# Redesigning a minibinder for ribosomal protein uL24

The target, large ribosomal subunit protein uL24 from Bacillales: MGAKRPNKLHIKAGDTVIVMRGKDAPTRNKDGKVVYTRGRVLKVFPKEQRALVEGCNMVKKHTRPSPKNPQGGIIEVEAPIHISNLMLEDPKTKEPTRIGYKFVEGKDGKMKKVRYAKKSGEVIDK

The starting binder, a 66-residue minibinder: DDDDDKLITKLTVFLKIYENLNEKDKKKYAKSFLKELKKSKRYEKAKSIMGDDDSSEVFKKYFKSQ

Here is the predicted structure of the unmutated complex.
């Protein structure tokens, strides 16, 4: 029985993240430059350690015919991605980054903890 | 867990269809879907997965006192 991590995630809905593993993993183009697949986090699932990322890890699902959609159809949805396979996008360099935390003065004069990109030092929190 | 991923995907499909319906059809579709979740004993798991964000508002809106 090892220590369990809290169910709080360092990734939040609205973040821009880069997929690091799986079918959307980084590739190289003909010029040798790394090409990243990135998207906005739509929803996080802290207990499951998963996130849905817009446009990433897309799967096709057949919908059943119904009175409102008699033909049925195929829809494409984001399947969950384990958070270990995601990195935040550095807002300056547009590359995957690890994050740090620091305190800044908020609107009400109180100090608040914000996330920053370690590569560029840019604050990530809006 | 693979069952969690399948349920998350089922919920994602539901929400994508739901958001594209008019209000009358939204109500009918949501009630039918949530009734199915209760019959399959996945309602509480689905509610837990959805959490307290905007996605869970469908559960609150259509399943009062639940």
């Amino acid at each position: 029985m090892g220590a369990k991590r809290p169910n709080k995630l360092h990734i939040k809905a609205g973040d821009t993240v880069i997929v690091m593993r799986g079918k959307d993993a980084p590739t190289r183009n003909k010029d040798g430059k790394v090409v990243y697949t990135r998207g906005r986090v739509l929803k996080v699932f802290p207990k499951e350690q998963r996130a849905l990322v817009e446009g990433c890890n897309m799967v096709k699902k057949h919908t059943r015919p119904s009175p409102k959609n008699p033909q049925g159809g195929i829809i494409e949805v984001e399947a969950p991605i384990h958070i270990s396979n995601l990195m935040l996008e550095d807002p300056k360099t547009k590359e995957p980054t690890r994050i740090g935390y620091k305190f800044v003065e908020g609107k009400d004069g109180k100090m608040k903890k914000v996330r920053y990109a370690k590569k560029s030092g840019e604050v990530i929190d809006k | 867990d693979d069952d969690d991923d399948k349920l998350i995907t089922k919920l994602t499909v539901f929400l994508k269809i739901y958001e594209n319906l008019n209000e009358k059809d939204k109500k009918k579709y949501a009630k039918s879907f949530l009734k199915e979740l209760k019959k399959s004993k996945r309602y509480e798991k689905a509610k837990s997965i959805m959490g307290d964000d905007d996605s869970s508002e469908v559960f609150k809106k259509y399943f009062k006192s639940q």

The site is mostly strand. It offers greasy patches at target Phe45 and at Ile75, Val77 and Pro80, bordered by charged residues including Lys43, Glu48, Arg50 and Lys61. The binder meets it mainly through helices 1 and 3.

All structures and binding changes here come from a prediction model's assessment of each interface, not from measurement. Every change is to the binder, and each mutant is built on and compared with the incumbent, the best design so far.

## Asp5 to Glu, Ile8 to Thr, Ile49 to Glu, Met50 to Phe

Together, these changes sharply decrease the binder's predicted affinity, leaving no reliable pose. In the incumbent, Ile8 (helix 1) and Ile49 (helix 3) both rest on target Phe45. Polar replacements plausibly suit that ring poorly, though any of the changes could contribute.

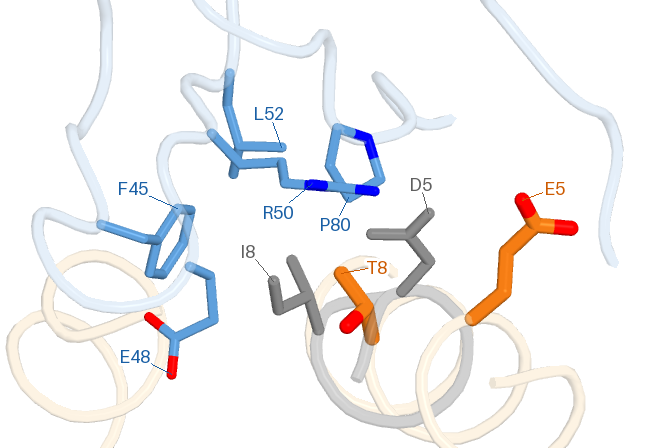
Asp5 to Glu and Ile8 to Thr on the earlier pose near target Phe45, Arg50 and Pro80, with old side chains gray, new ones orange and target residues blue. The close-ups each come from a single predicted structure, whose polar contacts are dashed; the description keeps to bonds found in a majority of the models.

## Asp4 to Gln, Ser55 to Ala

Computationally, this mutant binds far less favorably than the incumbent, with no dependable placement. Asp4, in helix 1, sits beside the like charge of target Glu48, while loop residue Ser55 only grazes target Lys43. Removing a repulsion ought to help, so the contacts don't explain this.

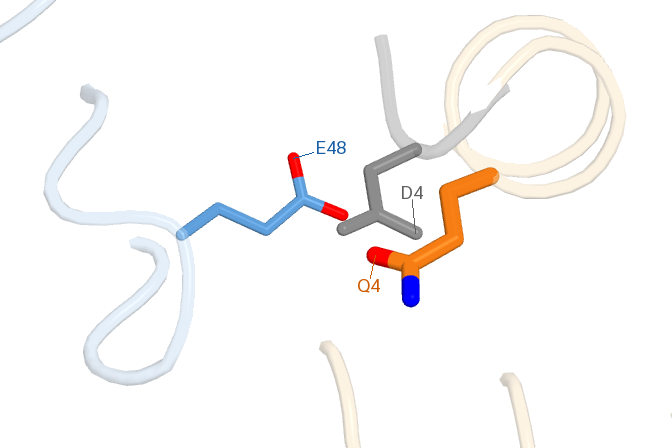
Asp4 to Gln beside target Glu48.

## Val13 to Ile, Ser48 to Gly

Predicted binding strength shrinks greatly, and the pose becomes uncertain. Val13, in helix 1, nestles against target Lys61, Ile75 and Val77, where extra bulk may not fit. Glycine also removes Ser48's hydrogen bond to target Lys47 and could loosen helix 3.

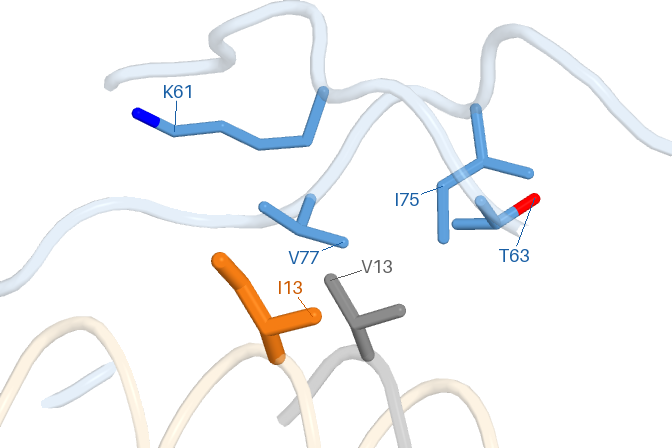
Val13 to Ile among target Lys61, Ile75 and Val77.

## Asp5 to Arg, Ile17 to His

With these helix 1 changes, binding would probably be severely compromised, and no convincing pose emerges. Asp5 forms a salt bridge with target Arg50, which arginine would likely repel. Histidine is also a more polar partner than Ile17 for target Thr63 and Ile75.

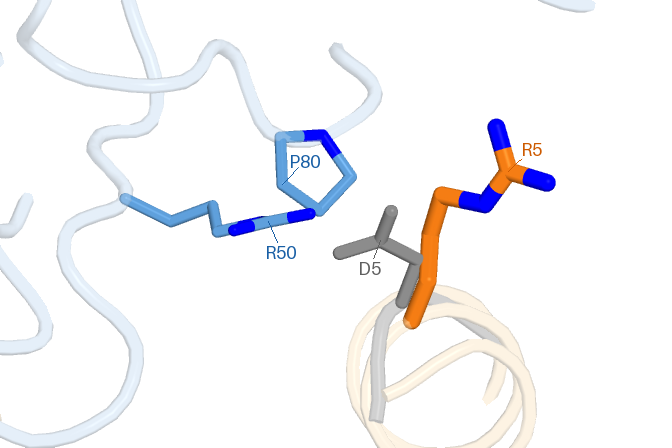
Asp5 to Arg on the earlier pose, by target Arg50 and Pro80.

## Ile8 to Val, Thr9 to Ile, Ser48 to Asp, Ile49 to Trp

These changes greatly decrease predicted affinity, and the binder has no settled position. Both residues covering target Phe45 change size, and Thr9's contact with target Lys61 and Ser48's bond to target Lys47 are put at risk too. The effects can't be separated.

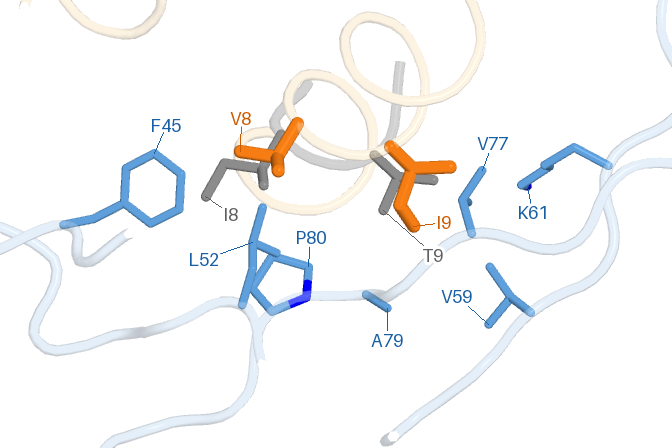
Ile8 to Val and Thr9 to Ile near target Phe45, Lys61 and Pro80.

## Val13 to Leu, Met50 to Ile

In the model, this mutant binds less favorably than the incumbent. Leu13 keeps target Lys61 and Ile75 but misses Val77, as does the binder's Lys16. Ile50 merely brushes target Lys43, losing Met50's backbone hydrogen bond. A new contact between Ile49 and target Glu48 apparently can't compensate.

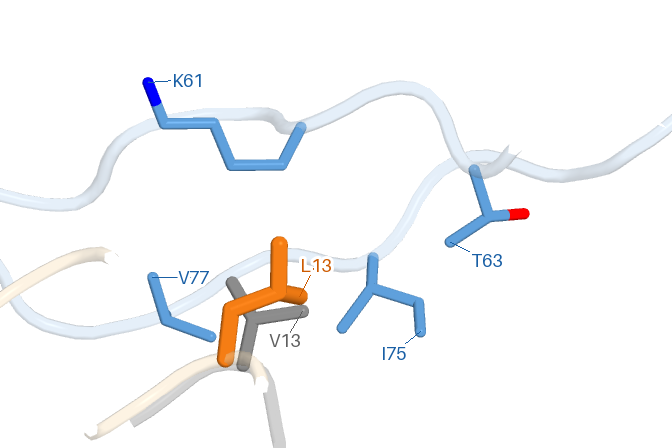
Val13 to Leu near target Lys61, Ile75 and Val77.

## Asp53 to His, Ser55 to Arg

With these loop changes, predicted binding strength holds about level, so the incumbent stays. His53 trades a salt bridge with target Lys43 for packing on target Phe45, while Arg55 finds no steady partner. Near target Glu48, binder Lys45 gains a contact and Asp4's repulsion disappears. Gains and losses may cancel.

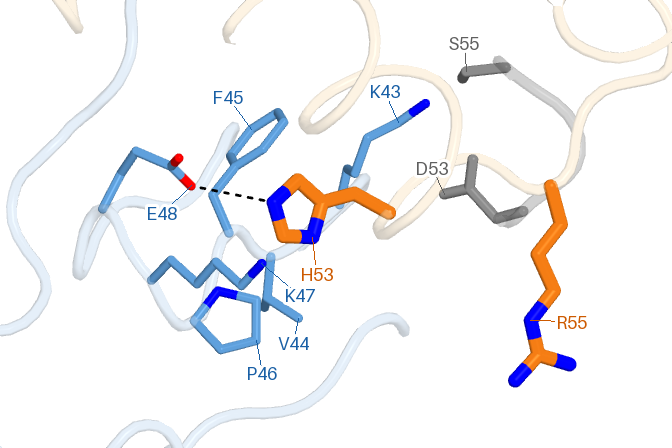
Asp53 to His and Ser55 to Arg near target Lys43 and Phe45, with the old binder laid onto the new pose.

## Ile49 to Leu, Met50 to Gln

These helix 3 changes would probably weaken binding badly, and they leave the pose unresolved. Leucine reshapes the contact with target Phe45 but stays hydrophobic. Glutamine puts a polar group where Met50 meets target Lys43, making it a plausible but unproven cause.

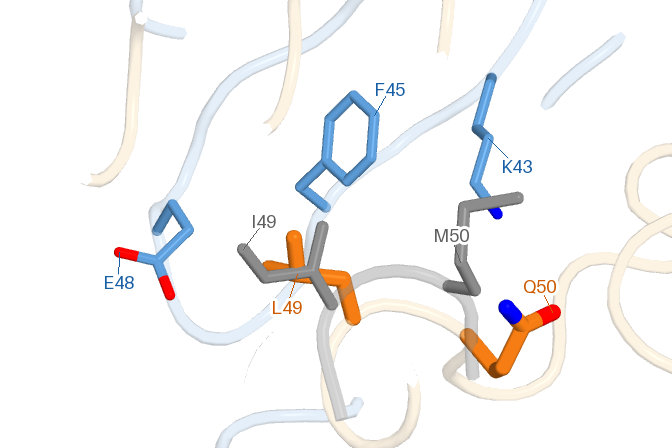
Ile49 to Leu and Met50 to Gln by target Lys43, Phe45 and Glu48.

## Asp5 to Gly, Met50 to Ile

This pair decreases predicted affinity. Gly5 hardly reaches target Arg50 or Pro80, so the salt bridge and packing of Asp5 are gone. Ile50 keeps the backbone hydrogen bond to target Lys43 this time, which points toward position 5 without isolating it.

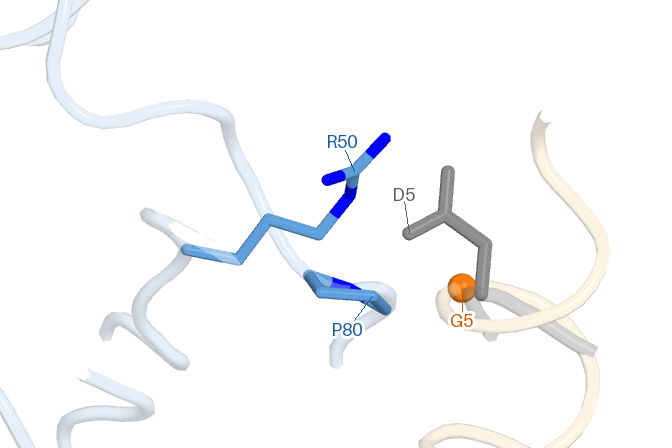
Asp5 to Gly opposite target Arg50 and Pro80.

## Val13 to Ala, Ile49 to Asp

Computationally, this mutant binds much less favorably, with no trustworthy pose. Alanine probably underfills the space against target Ile75 and Val77, while aspartate puts a charge against target Phe45 and near the acidic Glu48.

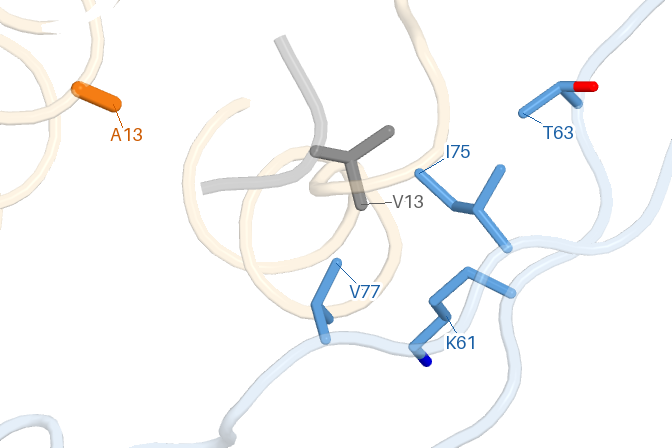
Val13 to Ala on the earlier pose, facing target Lys61, Ile75 and Val77.

## Asp25 to Tyr, Ile49 to Met

Predicted binding strength grows, and this mutant becomes the incumbent. Tyr25, in helix 2, packs against target Lys68 in place of a salt bridge. Met49 keeps target Phe45 and also reaches Glu48, while Ile8 shifts from target Glu48 to Arg50 and Leu52. Flexible methionine may let the helices seat better, though either change could be responsible.

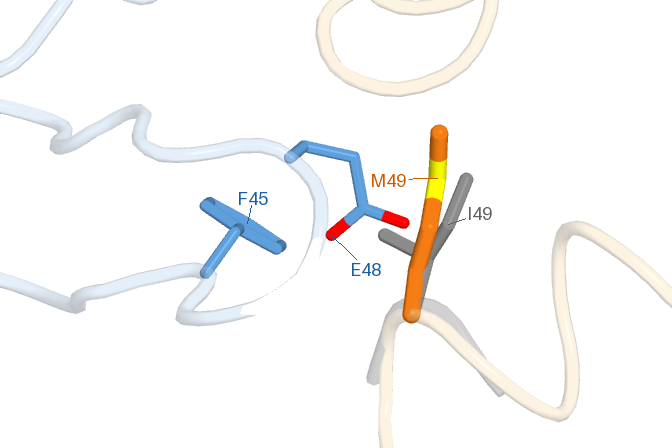
Ile49 to Met against target Phe45 and Glu48.

## Lys16 to Tyr, Met49 to Ile

With these changes, binding would probably be weakened. In the incumbent, helix 1's Lys16 hydrogen-bonds to the backbone of target Glu76 and lies on Val77, whereas Tyr16 packs only on target Ile75. Ile49 retains Met49's partners, but Ile8 loses target Leu52 and Met50 stops packing on target Lys43.

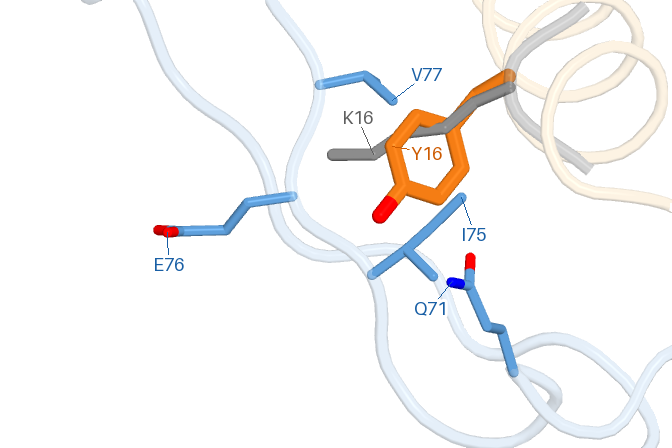
Lys16 to Tyr near target Ile75, Glu76 and Val77.

## Asp1 to Lys, Ile17 to Arg, Leu21 to Asn, Tyr25 to Met

These changes steeply decrease predicted affinity, and no clear pose survives. Ile17, loop residue Leu21 and Tyr25 pack on target Thr63, Asn69 and Lys68, respectively. Besides disturbing that packing, the mutant brings positive charge toward an already basic surface, which may be costly.

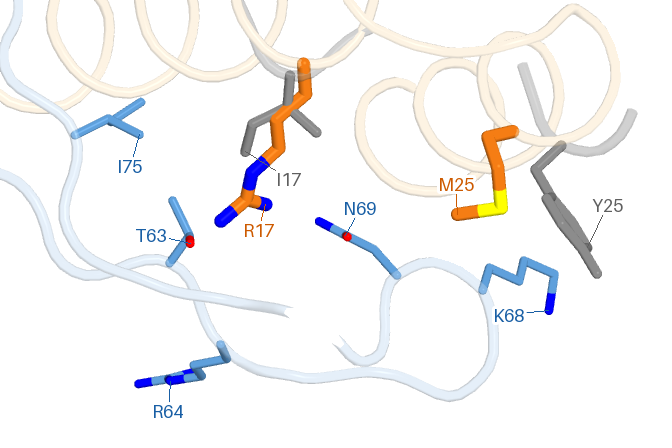
Tyr25 to Met and Ile17 to Arg on the earlier pose, near target Thr63, Lys68 and Asn69.

## Asp5 to Ser, Ile8 to Phe, Lys16 to Met, Met49 to Lys

The model has this mutant binding far less favorably and can't place it reliably. Ser5 cannot form the salt bridge to target Arg50, and Met16's side chain cannot donate a hydrogen bond to target Glu76. Added bulk at position 8 and charge at 49 may also disrupt packing on target Phe45.

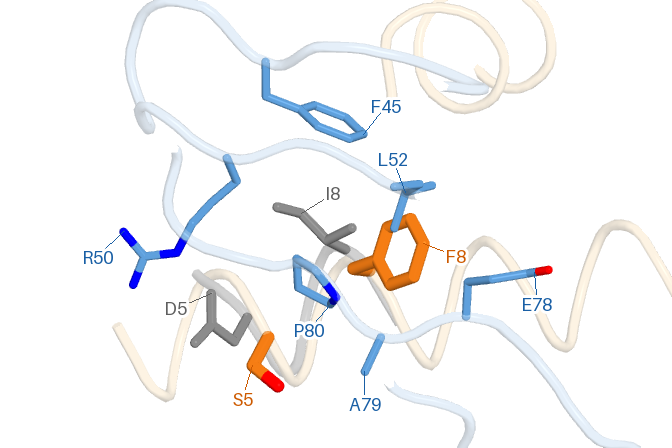
Ile8 to Phe and Asp5 to Ser on the earlier pose, near target Phe45, Arg50 and Pro80.

## Ile8 to Val, Lys16 to Tyr, Lys45 to Ser, Ser48 to Thr

Predicted binding strength shrinks dramatically, with the pose in doubt. Binder Lys45, in helix 3, forms a salt bridge with target Glu48 that serine cannot. The mutant also trims Ile8 and alters the residues that hydrogen-bond to target Glu76 and Lys47, so there are several candidate causes.

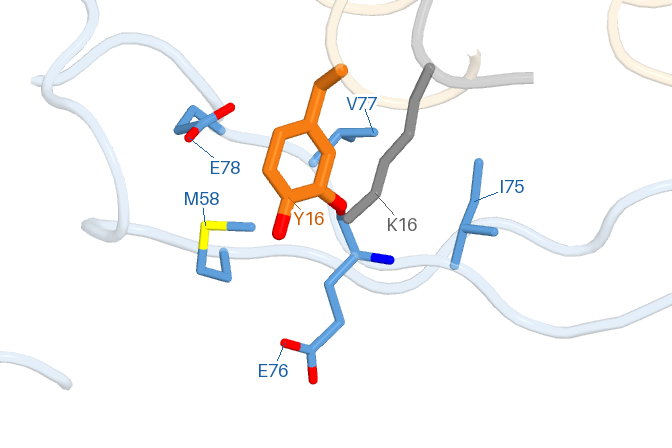
Lys16 to Tyr beside target Ile75, Glu76 and Val77.

## Asp1 to Ala, Leu21 to Ile, Met49 to Leu, Asp54 to Glu

Binding would probably be about unchanged, and the incumbent stays. Leu49 still covers target Phe45 and Glu48, Ile21 still meets target Asn69, and loop positions 1 and 54 remain marginal. Ile8 loses target Arg50 and Met50 its packing on target Lys43, at little apparent cost. Leucine at 49 is tolerated here, adding suspicion to the earlier Met50 to Gln.

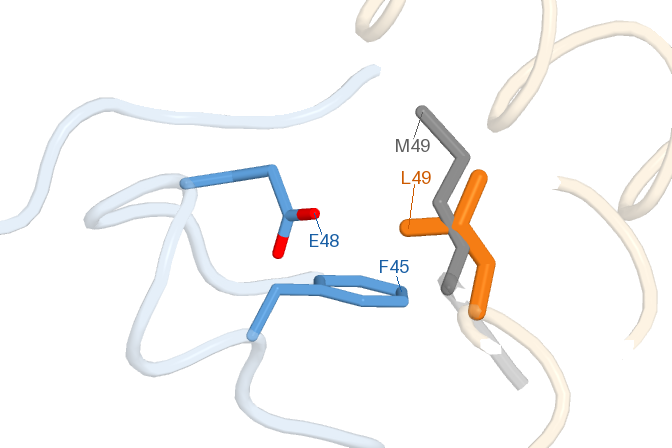
Met49 to Leu against target Phe45 and Glu48.

## Ile8 to Val, Ile17 to Met

This pair greatly decreases predicted affinity, leaving no credible pose. Ile8 fits among target Phe45, Arg50, Leu52 and Pro80, where losing even one carbon could leave a gap. Replacing Ile17, which rests on target Thr63, may matter too.

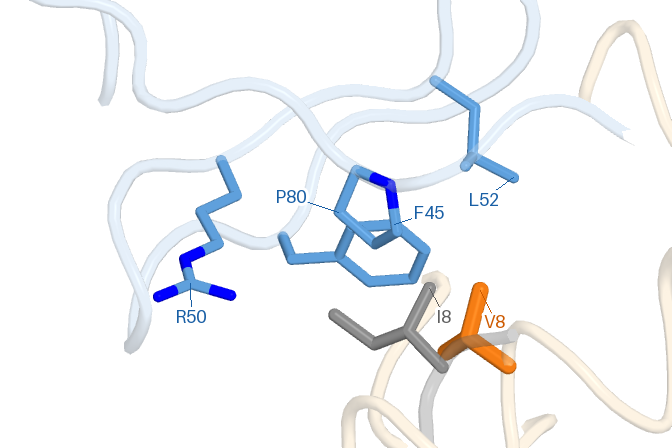
Ile8 to Val among target Phe45, Arg50, Leu52 and Pro80.

## Tyr25 to Asp, Leu34 to Phe, Arg42 to Asp, Asp54 to Gly

Computationally, this mutant binds more favorably, and it becomes the incumbent. None of the new side chains steadily touches the target: Asp25 and Phe34 in helix 2, Asp42 in helix 3 or Gly54 in the loop. Yet Met50 now packs on target Phe45, and binder Asp52 forms a salt bridge with target Lys43. The benefit seems indirect, perhaps through a repositioned helix 3 and loop. Tyr25's packing on target Lys68 appears dispensable.

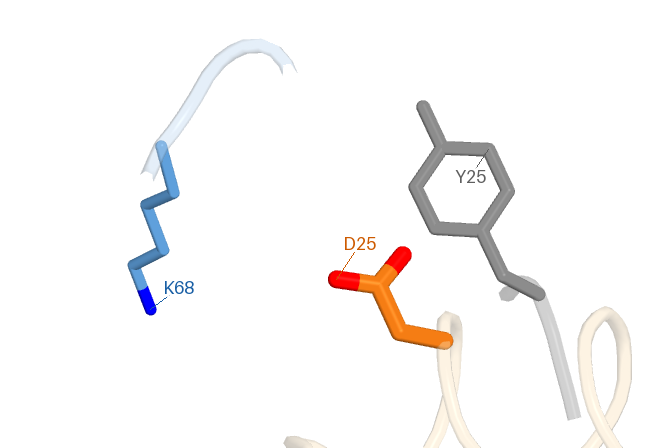
Tyr25 to Asp near target Lys68.

## Ile8 to Trp, Met50 to Ile

Predicted binding strength shrinks sharply, and no firm pose remains. Tryptophan is probably too large for Ile8's niche by target Phe45 and Pro80, and isoleucine may not match Met50's reach across target Lys43 and Phe45.

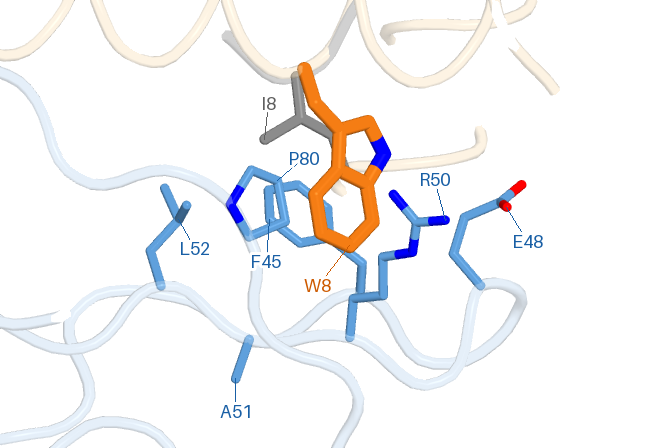
Ile8 to Trp among target Phe45, Arg50, Leu52 and Pro80.

## The resulting design and what uL24 wants

The best design overall: DDDDDKLITKLTVFLKIYENLNEKDKKKYAKSFFKELKKSKDYEKAKSMMGDDGSSEVFKKYFKSQ

It differs from the start by Leu34 to Phe, Arg42 to Asp, Ile49 to Met and Asp54 to Gly. It is predicted to bind far better, with a confidently modelled interface.

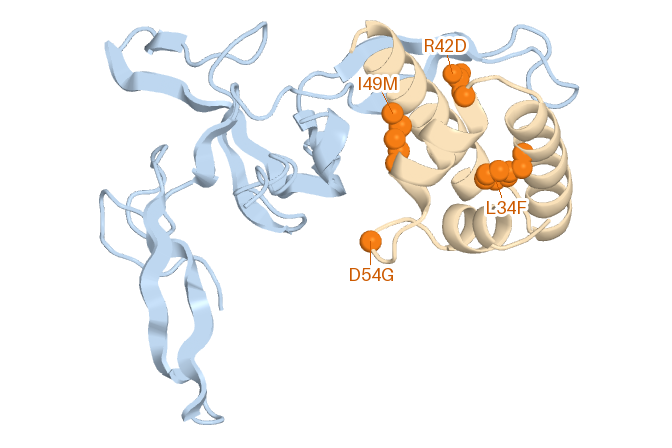
The final complex, with the target pale blue, the binder pale orange and side chains that differ from the start as orange spheres.

Every mutant combines changes, so single-position preferences are inferences. The predictions favor medium-sized hydrophobic side chains around target Phe45: isoleucine at binder position 8, methionine or leucine at 49, and methionine at 50. Along target Lys61, Thr63, Ile75 and Val77, they favor keeping the binder's Thr9, Thr12, Val13 and Ile17.

At the rim, the favored design pairs binder Asp5 with target Arg50, binder Lys45 with target Glu48, and binder Asp52 with target Lys43. Binder Lys16 hydrogen-bonds to the backbone of target Glu76, and binder Ser48 to target Lys47.

The predictions argue against replacing Ile8 or Val13 with anything larger or smaller, putting a charge at 49, or giving up Asp5, Lys16 or Met50. They leave more freedom at loop positions 53 and 54 and at residues away from the interface.